# Mutations in a minibinder designed against a cyanobacterial polyketide cyclase

The target is a polyketide cyclase from unclassified Cyanobacteriota.

Target sequence: MVNSFKLLCVKITLKLEMSINQYSFVTLWKIAAPLQDVWEAIEDSNNLPSWWPAVLSVNTIAEGNADGIGRKEQQTWRGILPYQLSFLIKITSVDYLKSIEFAASGDLEGIGKWTFIDEGNWVTLQHDWQVKTTQQWLNVLTPVLKPLLAWNHDEIMRWGAKGLAQKLSAKLIQY

Starting binder sequence: QSLPENEPQYYKEGQAIMRTFLQRLKASGNVDDPEIKKDFFAELAAFYKKYNVPEEYRRKLAAHLKVMFDKLRKEKQ

Here is the predicted structure of the unmutated complex.
Amino acid sequence: MVNSFKLLCVKITLKLEMSINQYSFVTLWKIAAPLQDVWEAIEDSNNLPSWWPAVLSVNTIAEGNADGIGRKEQQTWRGILPYQLSFLIKITSVDYLKSIEFAASGDLEGIGKWTFIDEGNWVTLQHDWQVKTTQQWLNVLTPVLKPLLAWNHDEIMRWGAKGLAQKLSAKLIQY
Amino acid sequence: QSLPENEPQYYKEGQAIMRTFLQRLKASGNVDDPEIKKDFFAELAAFYKKYNVPEEYRRKLAAHLKVMFDKLRKEKQ
Repeated sequence: MVNSFKLLCVKITLKLEMSINQYSFVTLWKIAAPLQDVWEAIEDSNNLPSWWPAVLSVNTIAEGNADGIGRKEQQTWRGILPYQLSFLIKITSVDYLKSIEFAASGDLEGIGKWTFIDEGNWVTLQHDWQVKTTQQWLNVLTPVLKPLLAWNHDEIMRWGAKGLAQKLSAKLIQY
Repeated sequence: QSLPENEPQYYKEGQAIMRTFLQRLKASGNVDDPEIKKDFFAELAAFYKKYNVPEEYRRKLAAHLKVMFDKLRKEKQ
């Protein structure tokens, strides 16, 4: 039988080790557009490549239920750095017009969440992203590359904010 | 082959090299300061030799650093 104390020690050690290659990002976009339009643009992930330059492709692998929960998509992304990331997204929770939660596996492993807040004259769209990188060469280089990887994420999100605003013909208040 | 990415000291030493470099660049205001760049690449070379990092990965790092330098130059203009 596995000792509960030893299992906890392993989990704590793994958590400390995971912090080395682990990233936690929070991004806020404020977009003067109707909540419904913002929701539909984000929820319609097959069309992300049409307006978000960092999204190279999205391919549906499995459909979800009527609410979209359980939908799986293979996605390929590239920012400003000379590498691509390919990972599977699984939709894990959908609260209509309020939030979309998802899990990633592949070149990135972790969880993310879109939160939609209707401010009346604009929508505040929050993106939470807690992931680790899984490619060996990237993990070996992380001690030096980590600020560049964080910067790459920030640029990707800036492109997304601008792309969404253009798609919706909306004023981008903050990003 | 055995790679060092899970060793805490490897991570801390690599981070310190990059942090020192970026702090010196910010203070000098010159992305292409020859002494800052010389020190940075010398520290990187010694670091990767110490931990026996594959040469292939060093080449990938060089490509990424080039993107960083190009961006920093553009933002100073």

All structures and changes in binding described here are computed predictions, not measurements.

## The binder's helices and loops

With M18I and K71E, the binder is predicted to underperform the starting design, the first baseline, by a wide margin. In the baseline, binder Met18 in helix 1 rests on target Pro147, and binder Lys71 in helix 3 lies against target Trp151. The variant has no reliable bound arrangement. Either the branched isoleucine or the charge reversal could be responsible.

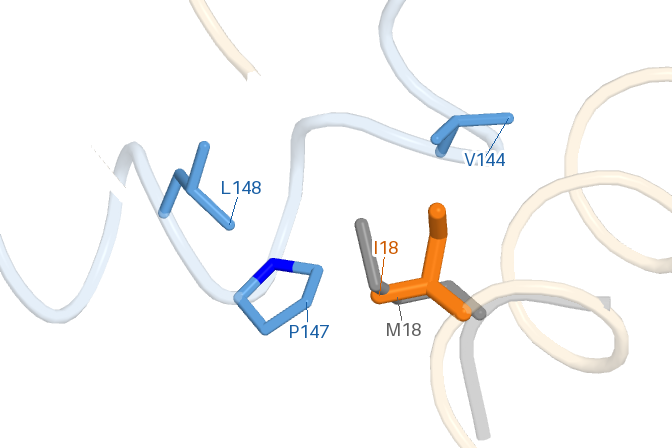
M18I near target Val144, Pro147 and Leu148, with the old side chain gray, the new one orange and target residues blue. These views use one predicted model apiece and draw its polar contacts as dashes; some don't hold up in repeat predictions, and the text doesn't count them.

The combination of L3Y, E5K and H64Y greatly weakens predicted affinity. Binder loop residues Leu3 and Glu5 originally meet target Val140 and its neighbors, while His64 in helix 3 sits among target Leu81, Pro82, Tyr83, Trp137 and Leu145. The variant cannot be placed with confidence, leaving the three effects unresolved.

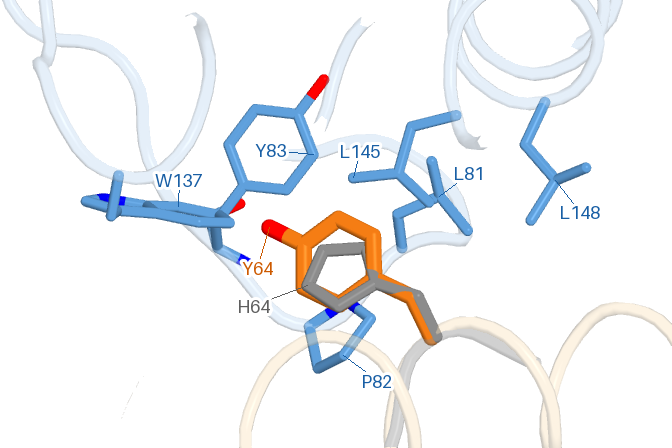
H64Y among target Leu81, Pro82, Tyr83, Trp137 and Leu145.

Once K26R and V31P are introduced, the modelled interaction persists essentially unaltered. Binder positions 26, in helix 1, and 31, in a loop, make no consistent contact with the target before or after, which probably explains the tolerance. The starting design remains the baseline.

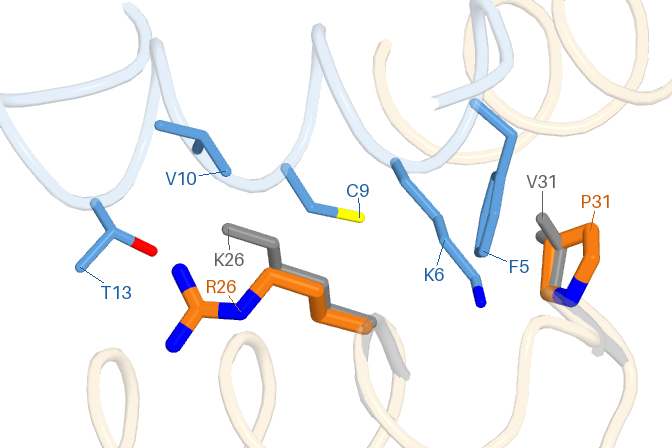
K26R and V31P, shown with target Phe5, Lys6, Cys9, Val10 and Thr13.

## Helix 3 and the patch around target Leu145

Carrying Y57L and H64F, the binder is predicted to outperform the baseline. Binder Leu57 gives up the tyrosine's hydrogen bond to target Gln136 but still covers Trp137, Val140 and Leu141. Binder Phe64 keeps the histidine's neighbors, target Leu81, Pro82, Tyr83, Trp137 and Leu145.

A nonpolar ring plausibly suits this hydrophobic pocket better than a polar imidazole, although the gain belongs to the pair of mutations. Elsewhere, binder Met18 reaches target Leu148, and binder Glu75 comes near the like charge of target Glu155. This design becomes the baseline.

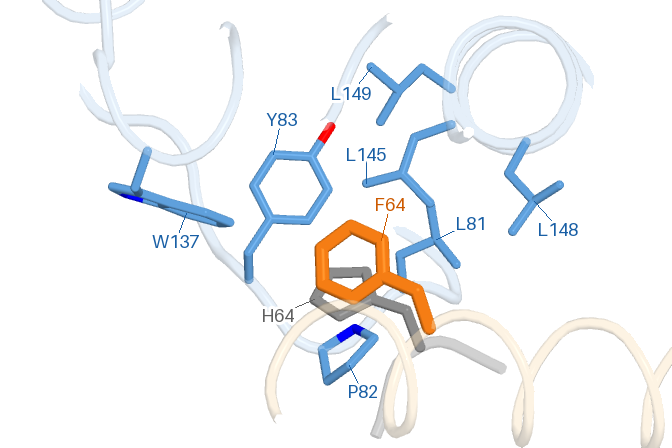
H64F among target Leu81, Pro82, Tyr83, Trp137, Leu145 and Leu149.

L65Q sharply lowers predicted affinity. Binder Leu65 only grazes target Leu148, and glutamine makes no lasting contact. However, binder Gln15 also loses its contacts with target Ile20 and Pro143, including a backbone hydrogen bond. This distant effect suggests that the leucine helps hold the binder's helices in position, a role a polar amide would fill poorly.

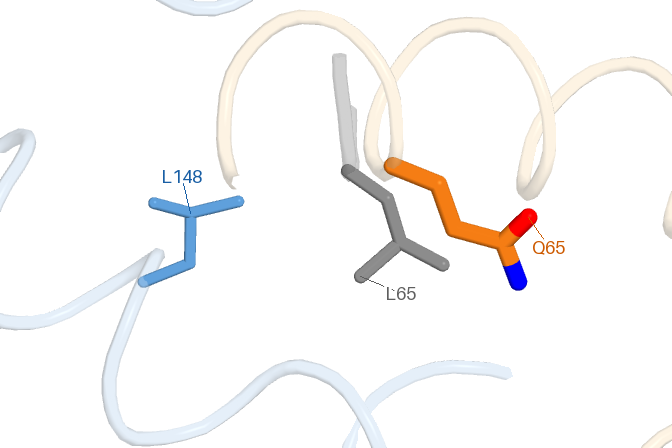
L65Q beside target Leu148.

When G14S and F64L are introduced, the modelled interaction weakens greatly. Binder Ser14 presses on target Pro143 and Val144, which glycine only brushes, while binder Leu64 no longer reaches target Trp137. The binder shifts, separating its Gln15 from target Ile20 and its Val67 from target Leu81, and breaking the salt bridge between its Lys71 and target Glu155. Crowding at position 14, an underfilled pocket at 64, or both could be the cause.

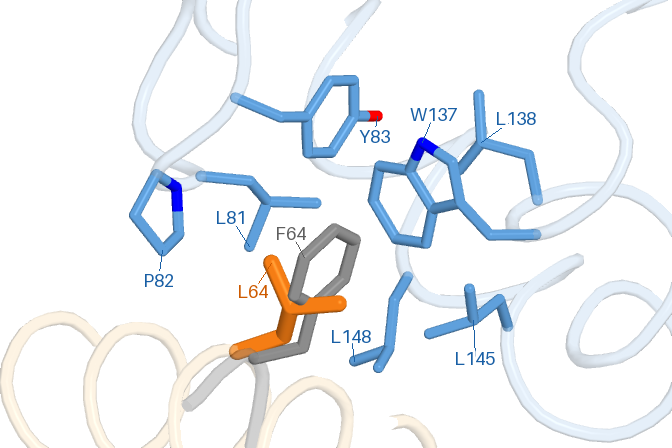
F64L among target Leu81, Pro82, Tyr83, Trp137 and Leu145.

With M68F, the binder is expected to perform like the baseline. Methionine and phenylalanine at this helix 3 position both lie against target Leu148 and Trp151. The site appears to accept either large nonpolar side chain, with no evident benefit from a ring. Met68 is retained.

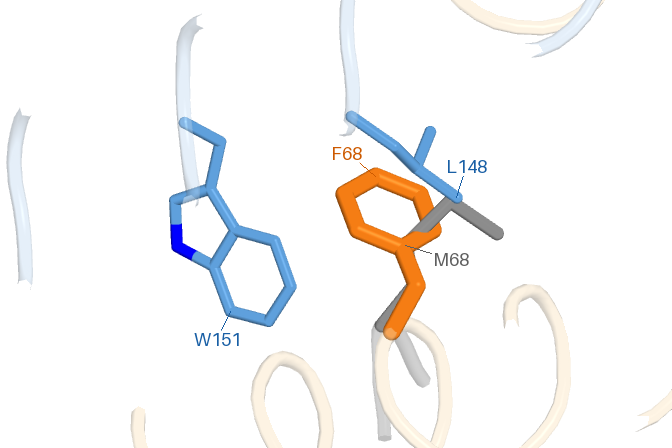
M68F beside target Leu148 and Trp151.

Together, F64Y and K71F strongly reduce predicted affinity. The first adds a hydroxyl to the binder ring in the hydrophobic pocket. The second removes the lysine that lies on target Trp151 and pairs with target Glu155. No dependable complex emerges, and this design alone cannot separate the two costs.

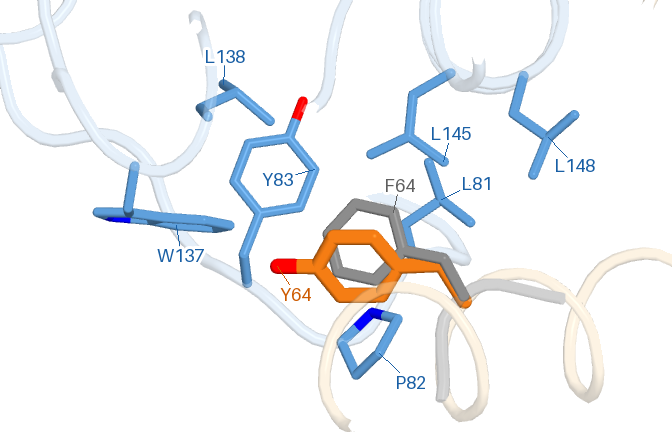
F64Y among target Leu81, Pro82, Tyr83, Trp137 and Leu145.

## Target Val140, Pro143 and the adjoining pocket

Once Q15R, L22F and L57I are in place, the modelled interaction becomes far weaker. In the baseline, binder Gln15 touches target Ile20 and Pro143, binder Leu22 meets target Pro147, and binder Leu57 covers target Trp137, Val140 and Leu141. The variant has no reliable placement. Added charge, added bulk and altered branching are all possible causes.

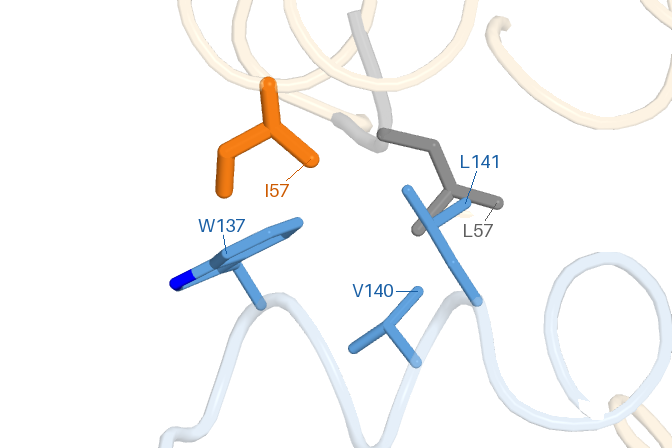
L57I beside target Trp137, Val140 and Leu141.

Bearing Y10L, the binder is predicted to fall far below the baseline. Binder Tyr10, in helix 1, lies across target Val140 and Pro143 and hydrogen bonds to the Val140 backbone. With leucine, the binder finds no well-defined position. Leucine offers neither the broad ring nor the hydroxyl, so one or both probably anchor this helix.

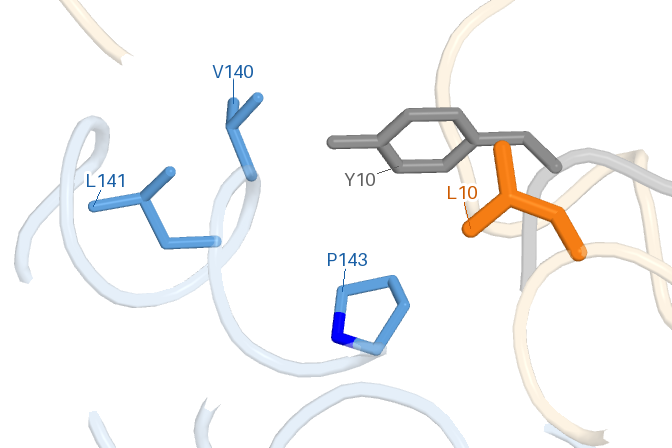
Y10L beside target Val140, Leu141 and Pro143.

F64Y on its own severely weakens predicted affinity. Binder Phe64 fits among target Leu81, Pro82, Tyr83, Trp137 and Leu145, whereas the tyrosine variant yields no trustworthy complex. The pocket seems to lack room or a bonding partner for the hydroxyl. This mutation could by itself account for the losses in both earlier designs containing Tyr64.

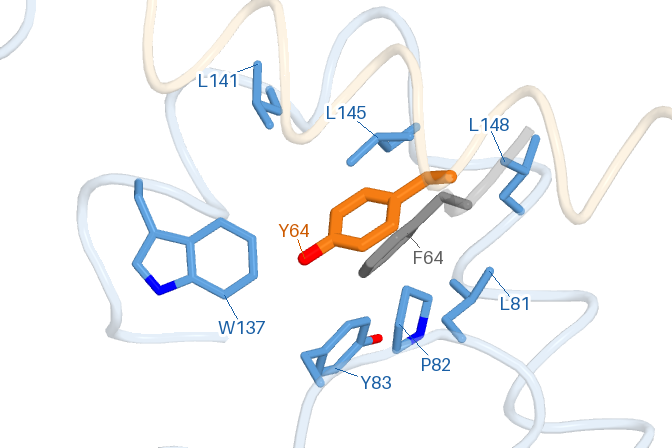
F64Y within the pocket lined by target Leu81, Pro82, Tyr83, Trp137 and Leu145.

After L3Q is introduced, the computed interaction weakens greatly. Binder Leu3, in the N-terminal loop, rests on target Val140, but glutamine makes no stable contact. The binder shifts, and its Gln15 leaves target Ile20. The leucine may act as a small hydrophobic tether, though one contact only partly explains so large a loss.

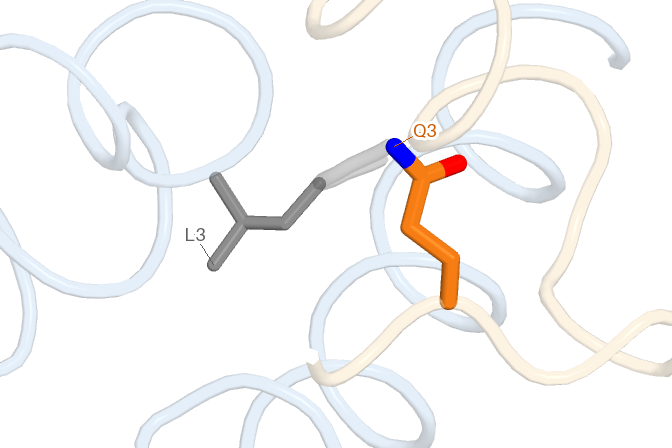
L3Q in the binder, with no target residue close enough to be drawn.

## Both binding helices and the target's N-terminal region

With K60I, L61A and K71H, the binder is predicted to outperform the baseline. Binder Ile60 keeps the lysine's contact with target Trp137 and adds Leu141. Binder Ala61 retains target Leu141 but releases Val144 and Leu145. Binder His71 stays on target Trp151, exchanging the Glu155 salt bridge for a hydrogen bond to Ser4.

Binder Phe64 now reaches target Leu149, and binder Leu65 meets target Leu145. Binder Met18 and Met68 lose target Leu148 and Trp151, respectively, and binder Glu75 is no longer close to the like-charged target Glu155. The small alanine may let helix 3 settle differently, but no single mutation can be credited. All three enter the new baseline.

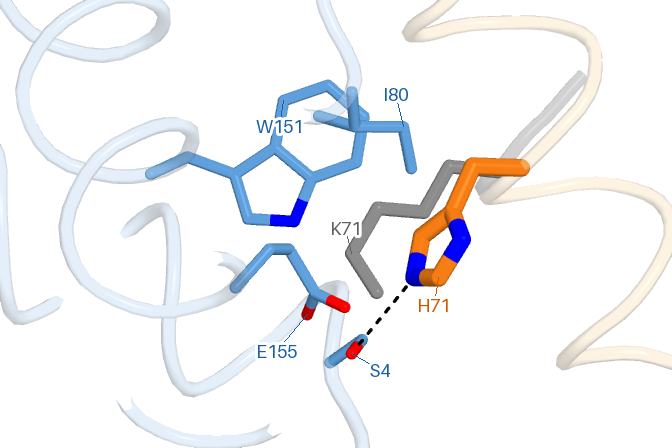
K71H near target Ser4, Ile80, Trp151 and Glu155.

Y11F with K26A leaves predicted affinity about as it is. Binder Phe11 touches target Ile20 and Pro143 just as tyrosine does, suggesting that the hydroxyl is dispensable. Binder Ala26 only skims target Lys6 and Cys9, where lysine rests on Cys9. Among other small changes, binder Ala61 gains target Leu145 as Leu65 moves to target Leu148. Neither mutation is kept.

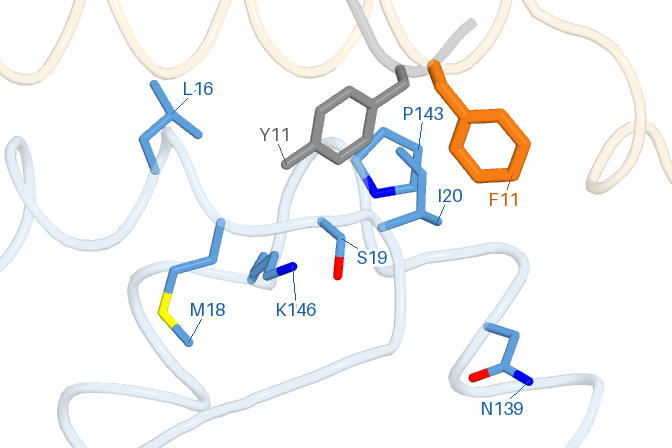
Y11F near target Leu16, Ile20, Pro143 and Lys146.

Once F64K is introduced, the modelled interaction weakens drastically. Binder Phe64 is surrounded by target Leu81, Pro82, Tyr83, Trp137, Leu145 and Leu149, and the lysine variant has no credible bound arrangement. Lysine would remove the ring and place a charge among largely nonpolar groups, both of which are likely to be costly.

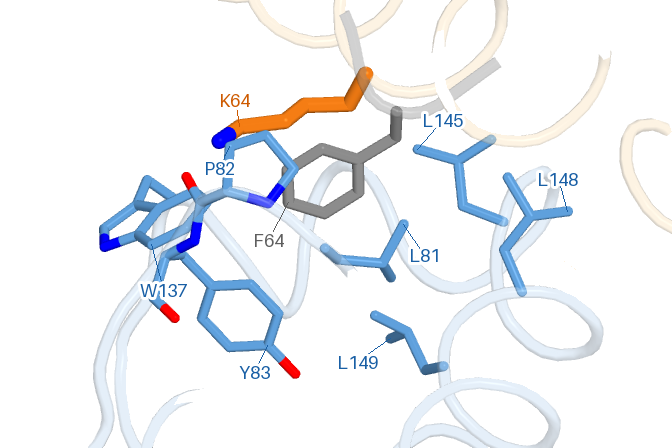
F64K among target Leu81, Pro82, Tyr83, Trp137, Leu145 and Leu149.

Carrying Q15D, A61V and H71Y, the binder is predicted to underperform the baseline by a large margin. Binder Asp15 keeps the backbone hydrogen bond to target Pro143 but trades Leu16 for Pro147. Binder Val61 moves from target Leu141 to Val144 and Leu145. Binder Tyr71 loses target Ser4, keeps Trp151, adds Ile80 and hydrogen bonds to Glu155 and Trp159.

The binder shifts, and its Tyr10, Leu22 and Leu25 lose their packing against target Val140, Ile12 and Phe5, respectively. The new contacts apparently fail to compensate for this disturbance of helix 1, and which mutation drives it is unclear.

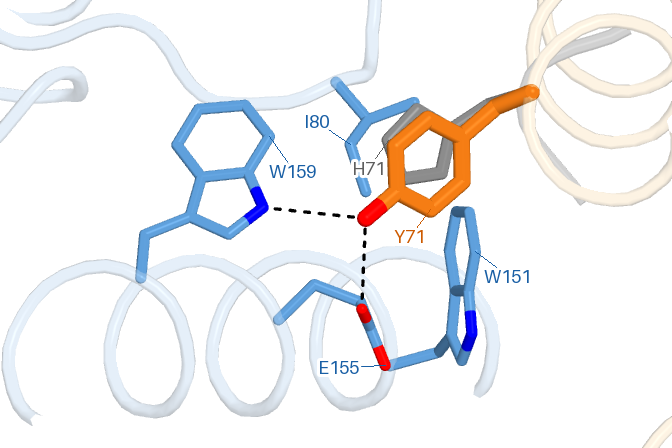
H71Y beside target Ile80, Trp151, Glu155 and Trp159.

L3R, G14T and E75K together greatly lower predicted affinity. In the baseline, binder Leu3 touches target Gln136, binder Gly14 lies just off target Pro143 and Val144, and binder Glu75 meets target Ser4. The variant cannot be reliably positioned. Threonine may crowd position 14, as serine may have, but the two new positive charges could also contribute.

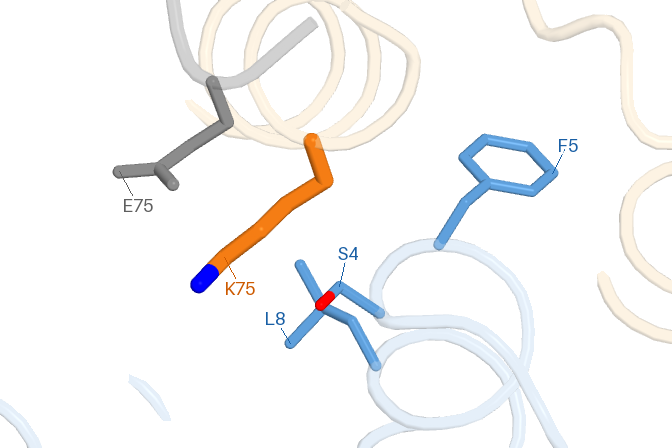
E75K near target Ser4, Phe5 and Leu8.

When Y11E is introduced, the modelled interaction strengthens. Binder Glu11 touches target Ile20 and Pro143, as tyrosine does, so the contacts do not explain the gain. Target Lys15 and Lys146 are nearby and might favor a negative charge, although no salt bridge is seen. The mutation is kept.

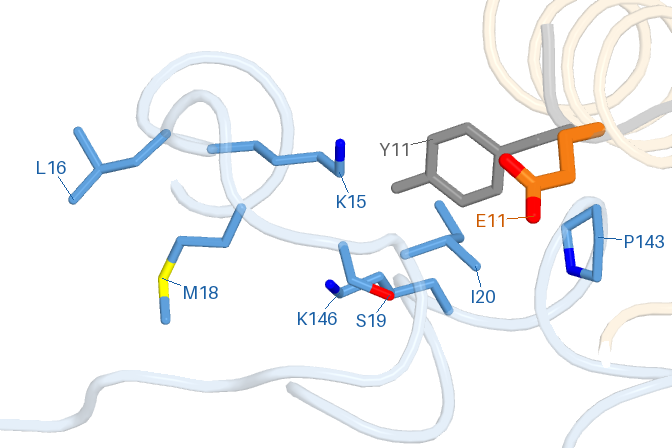
Y11E near target Lys15, Ile20, Pro143 and Lys146.

## The complex as a whole

The best design carries Y11E, Y57L, K60I, L61A, H64F and K71H. It is predicted to bind far better than the starting design, with a confidently modelled interface.

Final binder sequence: QSLPENEPQYEKEGQAIMRTFLQRLKASGNVDDPEIKKDFFAELAAFYKKYNVPEELRRIAAAFLKVMFDHLRKEKQ

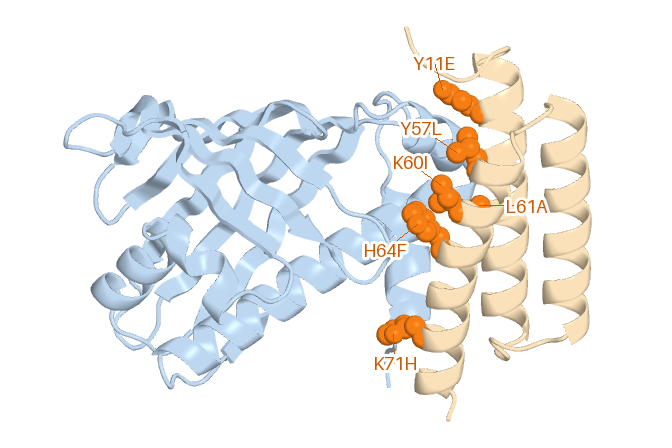
The final complex, with the target pale blue, the binder pale orange and side chains that differ from the start as orange spheres.

The predictions favor a mainly hydrophobic face on binder helix 3, centered on Phe64 in the pocket formed by target Leu81, Pro82, Tyr83, Trp137, Leu145 and Leu149. Tyrosine and lysine are strongly disfavored there. Binder Leu57, Ile60 and the small Ala61 cover target Trp137, Val140 and Leu141, and His71 meets target Trp151, although these four were adopted only in combinations. Binder position 65 favors leucine over glutamine, while 68 accepts methionine or phenylalanine.

On binder helix 1, the predictions favor Tyr10 for its packing and its hydrogen bond to the target Val140 backbone, and glutamate over an aromatic ring at position 11. Binder Gln15, Met18 and Leu22 extend the interface along target Pro143, Val144 and Pro147. Gly14 is safest left alone, though it was never changed in isolation. Finally, the predictions argue against polar replacements for binder Leu3 and Leu65, where even a lightly contacting leucine proves costly to exchange for glutamine.